A minibinder for a gene product 88 domain-containing protein

An arginine projects from a helix of the target, a gene product 88 domain-containing protein from a marine sediment metagenome. It offers a partner positive charge, hydrogen bonds and a hydrocarbon stem, and an 88-residue minibinder is modelled against the surface around it. Every structure and binding outcome described here is predicted by computation rather than measured.

Target sequence: MNYLNTNSALKKDKIFKFSLPVKKTCKGAKECLKFCYATKGAYMVYKKTVDKAHARNFKFSKSMFFASRIVEEIDRRKIKIVRIHDCGDFYNQVYLNKWTEIAKNLPDTRFYAYTKSLQLDFKAFTRLPNTKIIQSFGGKHDDLIDFDKPHARVFNTDYELWARGYVDSSYSDLVALNTKSLFIGLTKH

Starting binder: MKRFRYGQKLTKEDVEELIRELDAGFDRKSLEEQKNVFLKIYNILLDHGAPEDIVKRAAEGLPYATTPAGMRRNYEHQRAILEELARR

Structure prediction before any mutation:
């Protein structure tokens, strides 16, 4: 069973992701994110299948075998870059600590995450040389964002992104992963 | 530790803290790290509704901060702007 997958945007850069249900795991998100799902037409059919896969992943993330199974999958599939959550977030410290264990065991794999769960302790994870945490604006904990660490904002226009001095990562997460800038920008399109 | 609450107007104490953060080990930082300090201060001023004349002057210094000499000039420029803001 494979727990990591990709999407069209991430596939270009050979990035794999682990997805969780938004409502159960995004503890740092604002109420408005509760309504980010598209619910119309054919999407509702795919939504049920996607929600089932996310629910399976959430249950599996609680297992004592989570870290070892993810390490086995990454090693077997020769995965080089993992985005931890394209959907969902770190829901507690125990779960985050499992990703720290995974990253320790796979020093040749790069792990990164955008997170609004800024109340958690990321020190053990970020101390590893193969990891990156990008703090995301727009959650409940924006006052915890540390500008001395990588952080991300969403802008309405490329001009606003540029005028604020942010690096544009809209077209590839590799920009966000590889930049030395702490100011990572995304535009709505 | 963070003392700047998103969306709230900066107090005099907040501006004095920005000055201390600007001064903290600035000369020991790489050019990229120095640039991050200037961008940090600029974005905090914008996020907290600093006066438009202050924001405009802070932005004007940023293009010149590409060499060691430019970084030194912009450091002095940014520091003077913050000192003026603290007096208002």
């Amino acid at each position: 069973m494979n727990y990591l997958n990709t999407n069209s945007a991430l596939k270009k850069d050979k990035i794999f992701k682990f997805s969780l249900p938004v409502k159960k795991t995004c503890k740092g998100a604002k109420e408005c994110l509760k309504f980010c799902y598209a619910t119309k037409g054919a999407y509702m059919v795919y939504k049920k299948t996607v929600d089932k896969a996310h629910a399976r992943n959430f249950k599996f993330s609680k297992s004592m075998f989570f870290a070892s199974r993810i390490v086995e999958e990454i090693d077997r599939r020769k995965i080089k870059i993992v985005r931890i959550h394209d959907c969902g977030d770190f829901y507690n410290q125990v779960y985050l600590n499992k990703w720290t264990e995974i990253a320790k065991n796979l020093p040749d794999t790069r792990f990164y995450a955008y997170t609004k769960s800024l109340q958690l302790d990321f020190k053990a994870f970020t101390r590893l040389p193969n990891t990156k945490i990008i703090q995301s604006f727009g959650g409940k904990h924006d006052d915890l964002i540390d500008f001395d660490k990588p952080h991300a904002r969403v802008f309405n226009t490329d001009y606003e992104l540029w005028a604020r001095g942010y690096v544009d990562s809209s077209y590839s997460d590799l920009v966000a992963l590889n930049t030395k800038s702490l100011f990572i920008g995304l535009t709505k399109h | 530790m963070k003392r700047f609450r998103y969306g709230q107007k900066l107090t005099k104490e907040d501006v004095e803290e920005l000055i201390r953060e600007l001064d903290a080990g600035f000369d020991r930082k790489s050019l990229e790290e120095q640039k991050n300090v200037f961008l940090k201060i600029y974005n905090i001023l914008l996020d907290h509704g600093a006066p438009e004349d202050i924001v405009k002057r802070a932005a004007e210094g940023l293009p010149y901060a590409t060499t060691p000499a430019g970084m030194r000039r912009n450091y002095e420029h940014q520091r003077a702007i913050l000192e003026e803001l603290a007096r208002r």

That arginine, Arg164, faces the binder's second helix, meeting Asn43, Leu46 and Asp47. The same helix runs past the target's Phe147, Asp148 and Phe183. Each candidate is made from the template, meaning the best design so far, and is compared with it.

The first candidate combines N36I, L39W and Y42F. In the template, Asn36 touches target Leu182 and Phe183, Leu39 rests against target Gly165 and Phe183, and Tyr42 grazes target Ala163 and Arg164. Given these substitutions, the binder is predicted to bind worse. Trp39 extends to Ala163 and Arg164, but Ile36 loses Phe183 and Phe42 only brushes Ala163. A wider reach at position 39 apparently does not offset the combined costs.

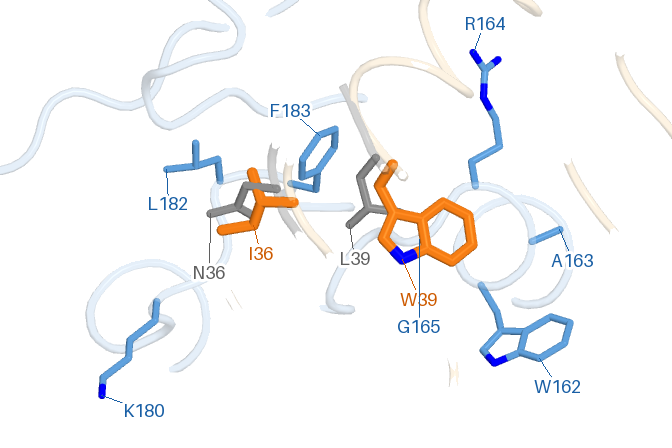
L39W and N36I near target Arg164, Gly165, Leu182 and Phe183, with old side chains gray, new ones orange and target residues blue. In every panel, a dashed line is a polar contact in that particular model; the text follows the consensus of the predictions, so the two can differ.

K40E replaces a binder lysine that lies against target Phe147 and forms a salt bridge with target Asp148. The predicted call is much worse binding. No reliable bound arrangement emerges, plausibly because glutamate turns attraction to Asp148 into repulsion.

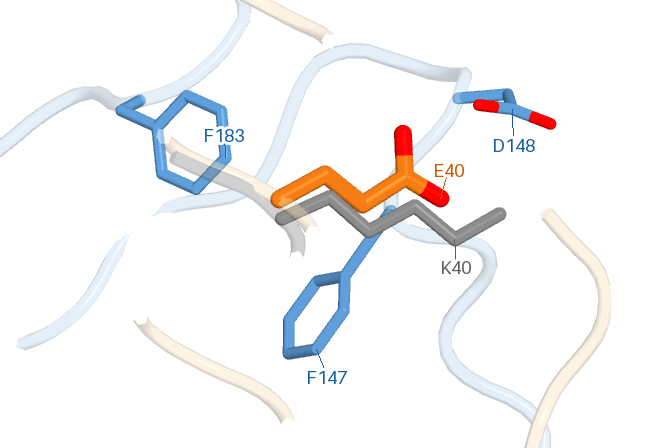
K40E with target Phe147, Asp148 and Phe183.

K40I and Y42I change that same lysine and the tyrosine at the edge of the interface. Of template and variant, the better predicted binder is the template, by far. Ile40 keeps target Phe147 but cannot pair with Asp148, and Ile42 makes no lasting contact. Binder Asn36 and Ile44 also lose target Phe183 and Phe147, respectively, suggesting that the helix sits less snugly.

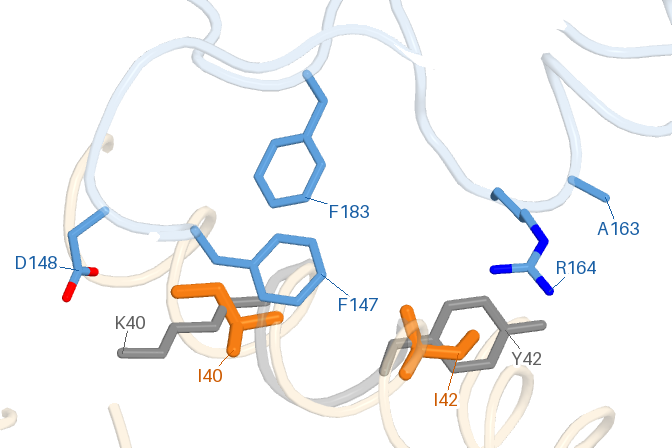
K40I and Y42I with target Phe147, Asp148, Ala163 and Arg164.

The next candidate carries K2H and D47F. Binder Lys2, in a loop, has no regular partner, whereas Asp47 forms salt bridges with target Arg153 and Arg164. In this variant, predicted recognition of the target is far poorer. The binder cannot be placed with confidence, most likely because the arginines lose their countercharge, although the substitutions are not tested separately.

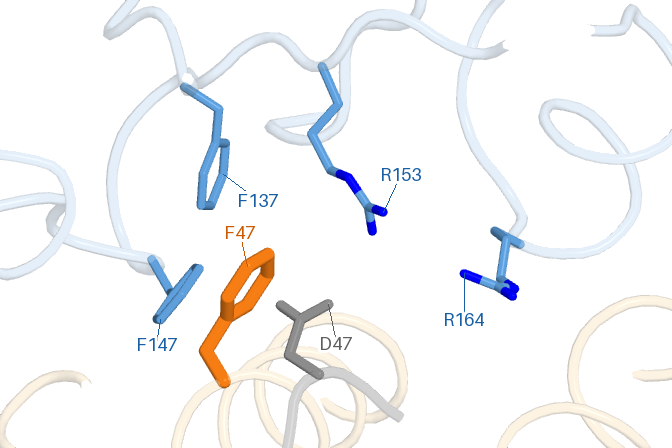
D47F with target Phe137, Phe147, Arg153 and Arg164.

L39Y, K40I and Y42M alter the leucine against target Gly165 and Phe183, the lysine paired with target Asp148, and the peripheral tyrosine. According to the model, they likely diminish binding greatly. No dependable complex results. The missing charge and a bulky ring at position 39 may both contribute.

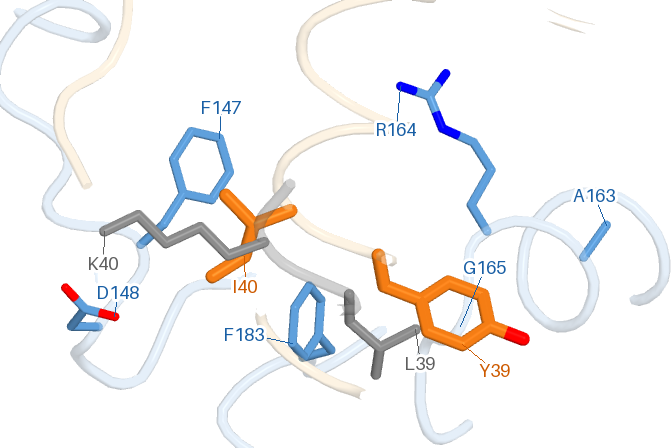
L39Y and K40I with target Phe147, Asp148, Gly165 and Phe183.

L39M changes only the leucine that covers target Gly165 and Phe183. With methionine here, the binder is expected to bind worse. Met39 retains Phe183 but loses Gly165. Glycine leaves its backbone exposed, and branched leucine may fit over it better than a flexible, unbranched chain.

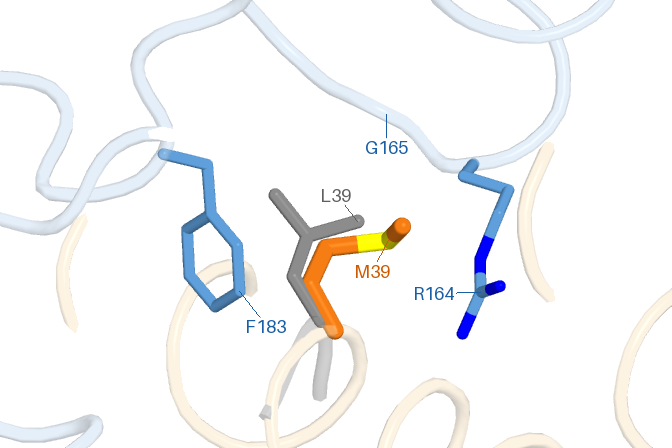
L39M with target Arg164, Gly165 and Phe183.

L39N, Y42L and V55I replace the same leucine, the tyrosine skirting target Ala163 and Arg164, and a third-helix valine with no consistent target contact. The computed verdict is worse binding. Asn39 keeps leucine's partners and hydrogen bonds to the Gly165 backbone, while Leu42 leans on Arg164. Binder Arg3 bonds to the backbone of target Asp143, and target Phe183 exchanges binder Asn36 for Asn43. Added contacts do not explain the decline, though stripping water from a polar amide at position 39 may be costly.

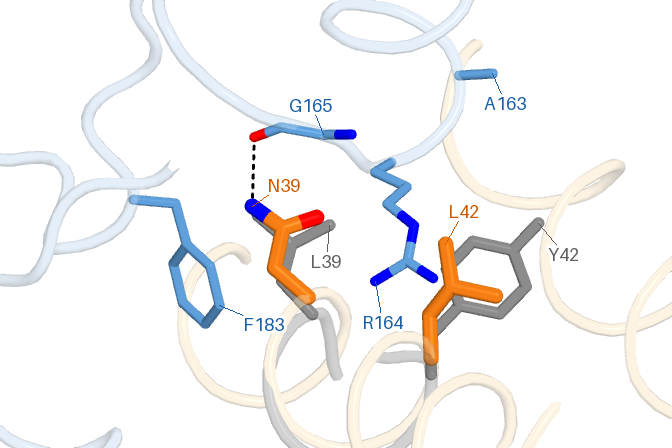
L39N and Y42L with target Ala163, Arg164, Gly165 and Phe183.

N43H replaces the binder asparagine that hydrogen bonds to both the backbone and the side chain of target Arg164. Between this candidate and the template, the prediction strongly favors the template. The variant finds no convincing placement. Histidine can also form hydrogen bonds, but its larger ring probably cannot reproduce the amide's geometry.

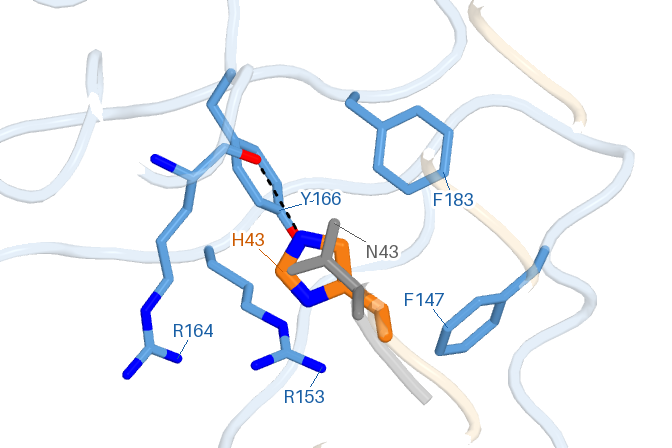
N43H with target Arg153, Arg164, Tyr166 and Phe183.

L39I, K40I and L46N change the binder's contacts with target Gly165 and Phe183, with Phe147 and Asp148, and with Arg164, respectively. Modelled recognition is far poorer in this variant. Its position on the target is uncertain, so blame cannot be assigned, but it gives up a salt bridge while altering hydrophobic side chains on either side.

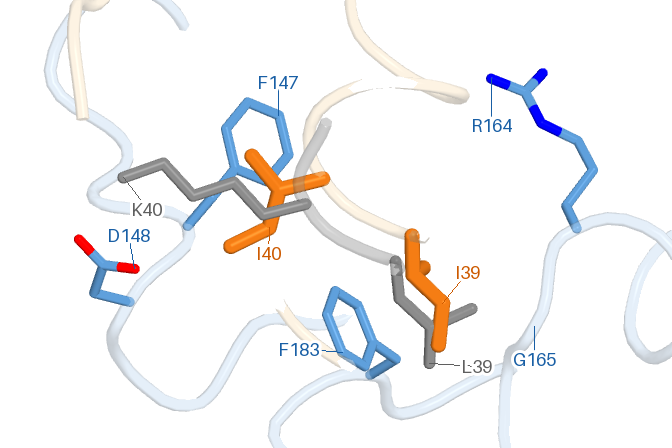
K40I and L39I with target Phe147, Asp148, Gly165 and Phe183.

L39T, K40M and L46V revisit those positions and their target partners. The model indicates that this set likely diminishes binding. The nonpolar contacts persist and binder Tyr42 settles against target Arg164, but the bridge to Asp148 is gone. The milder penalty suggests that methionine may mimic lysine's stem better than isoleucine does, though the accompanying substitutions also differ.

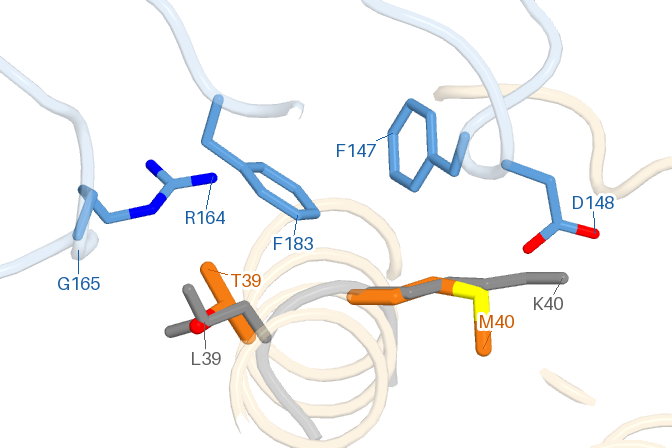
L39T and K40M with target Phe147, Asp148, Gly165 and Phe183.

N36I and N43W replace the asparagine beside target Leu182 and Phe183 and the one bonded to target Arg164. A binder given both is predicted to bind much worse. No trustworthy complex is obtained. As with histidine, a ring at position 43 probably disrupts closely fitted hydrogen bonds, and Ile36 may add to the cost.

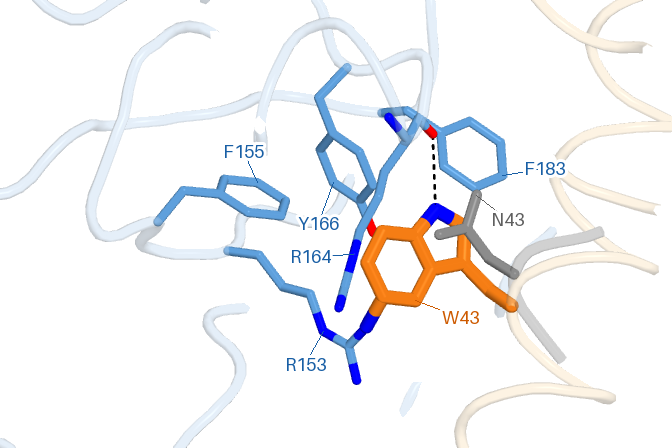
N43W with target Arg153, Phe155, Arg164, Tyr166 and Phe183.

E32Q and I44L both lie in the second helix, where Glu32 touches target Lys180 and Ile44 touches target Phe147. Of the two designs, the better predicted binder is the variant, which becomes the template. Gln32 reaches target Ser181 as well as Lys180, Leu44 keeps Phe147, and target Phe183 now meets binder Asn43 instead of Asn36. The helix may be better seated, but neither substitution can be credited alone.

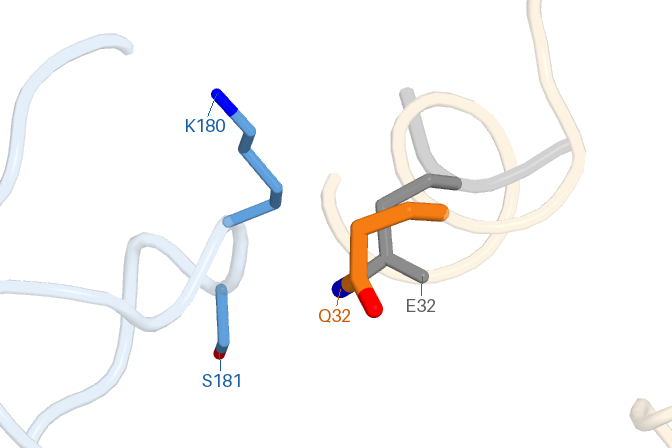
E32Q with target Lys180 and Ser181.

E21S changes a glutamate in the binder's first helix that has no stable contact with the target. Predicted recognition is better, and the substitution is carried forward. Ser21 is no more engaged than its predecessor, but binder Lys40 now nestles against its salt-bridge partner, target Asp148. The effect appears indirect, and the contacts do not reveal its cause.

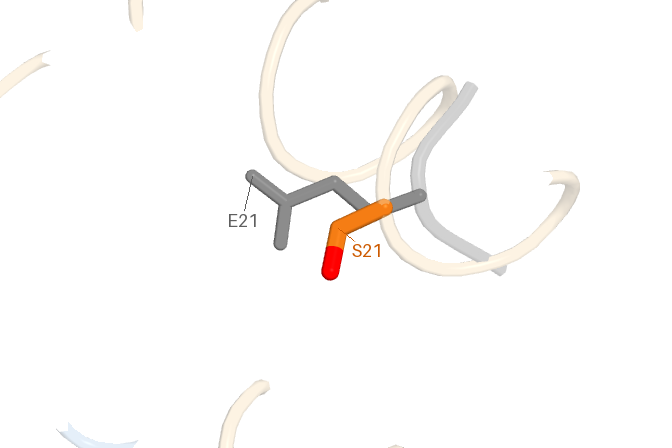
E21S, with no target residue close enough to be drawn.

M1A, F4Y and V55I affect the binder's opening loop and third helix. Phe4 brushes target Asp143, while Met1 and Val55 have no regular target partners. From what the model says, the combination likely enhances binding, and it joins the template. Ala1 grazes target Asp146, Tyr4 still only brushes Asp143, and Ile55 stays out of the interface. Such faint contacts leave the gain unexplained.

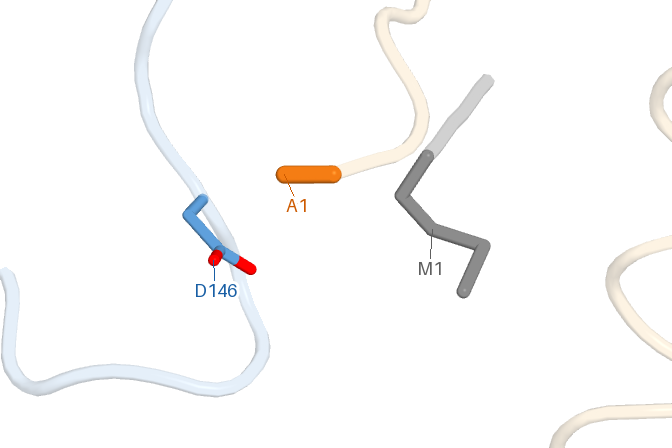
M1A with target Asp146.

D47G removes the binder carboxylate that pairs with target Arg153 and Arg164. With this substitution, the binder is expected to bind far worse. Gly47 holds no target residue. Glycine may also loosen the helix, but the similar result with phenylalanine points to the lost salt bridges.

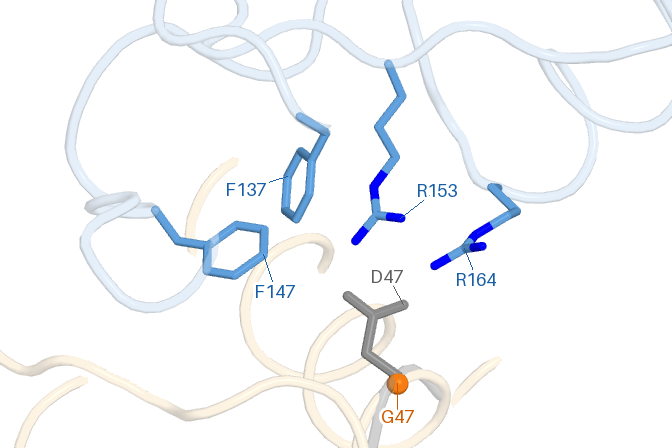
D47G with target Phe137, Phe147, Arg153 and Arg164.

L44P replaces the binder leucine resting against target Phe147. The predicted call is much weaker binding. Pro44 loses that contact, and because proline lacks a backbone amide hydrogen, it probably also distorts the helix beside binder Asn43.

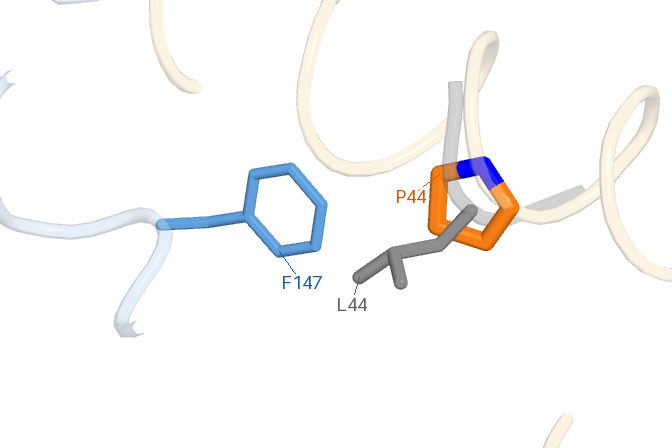
L44P with target Phe147.

The best design therefore carries M1A, F4Y, E21S, E32Q, I44L and V55I. It is predicted to bind far better than the starting binder, and its interface is modelled with confidence.

Final binder: AKRYRYGQKLTKEDVEELIRSLDAGFDRKSLQEQKNVFLKIYNLLLDHGAPEDIIKRAAEGLPYATTPAGMRRNYEHQRAILEELARR

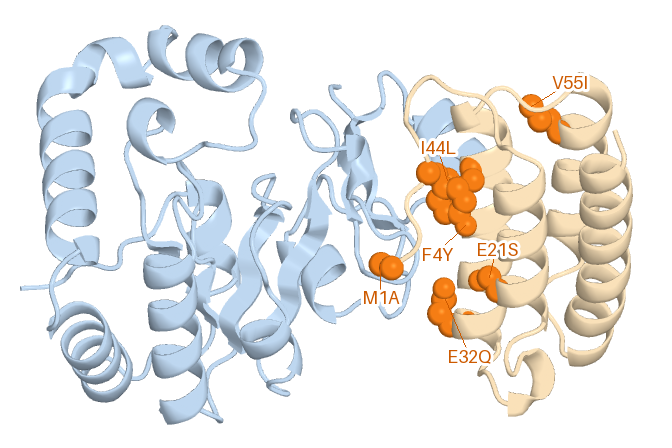
The final complex, with the target pale blue, the binder pale orange and side chains that differ from the start shown as orange spheres.

For this target, the predictions favor a helix with precisely placed polar groups. On the binder, position 47 calls for aspartate facing target Arg153 and Arg164, position 43 for a compact asparagine bonding to Arg164, and position 40 for lysine lying along target Phe147 to reach Asp148. Leucines at binder positions 39, 44 and 46 suit target Gly165 and Phe183, Phe147, and Arg164, respectively. Earlier in the helix, binder Gln32 meets target Lys180 and Ser181, and Asn36 hydrogen bonds to the target backbone at Lys180 and Leu182.

The predictions disfavor losing the charge at 40 or 47, putting a ring at 43, replacing leucine at 39, and introducing proline or glycine at the helix's contact positions. Additional contacts alone are no assurance of improvement. The computed gains come from conservative substitutions around this core and from changes outside it.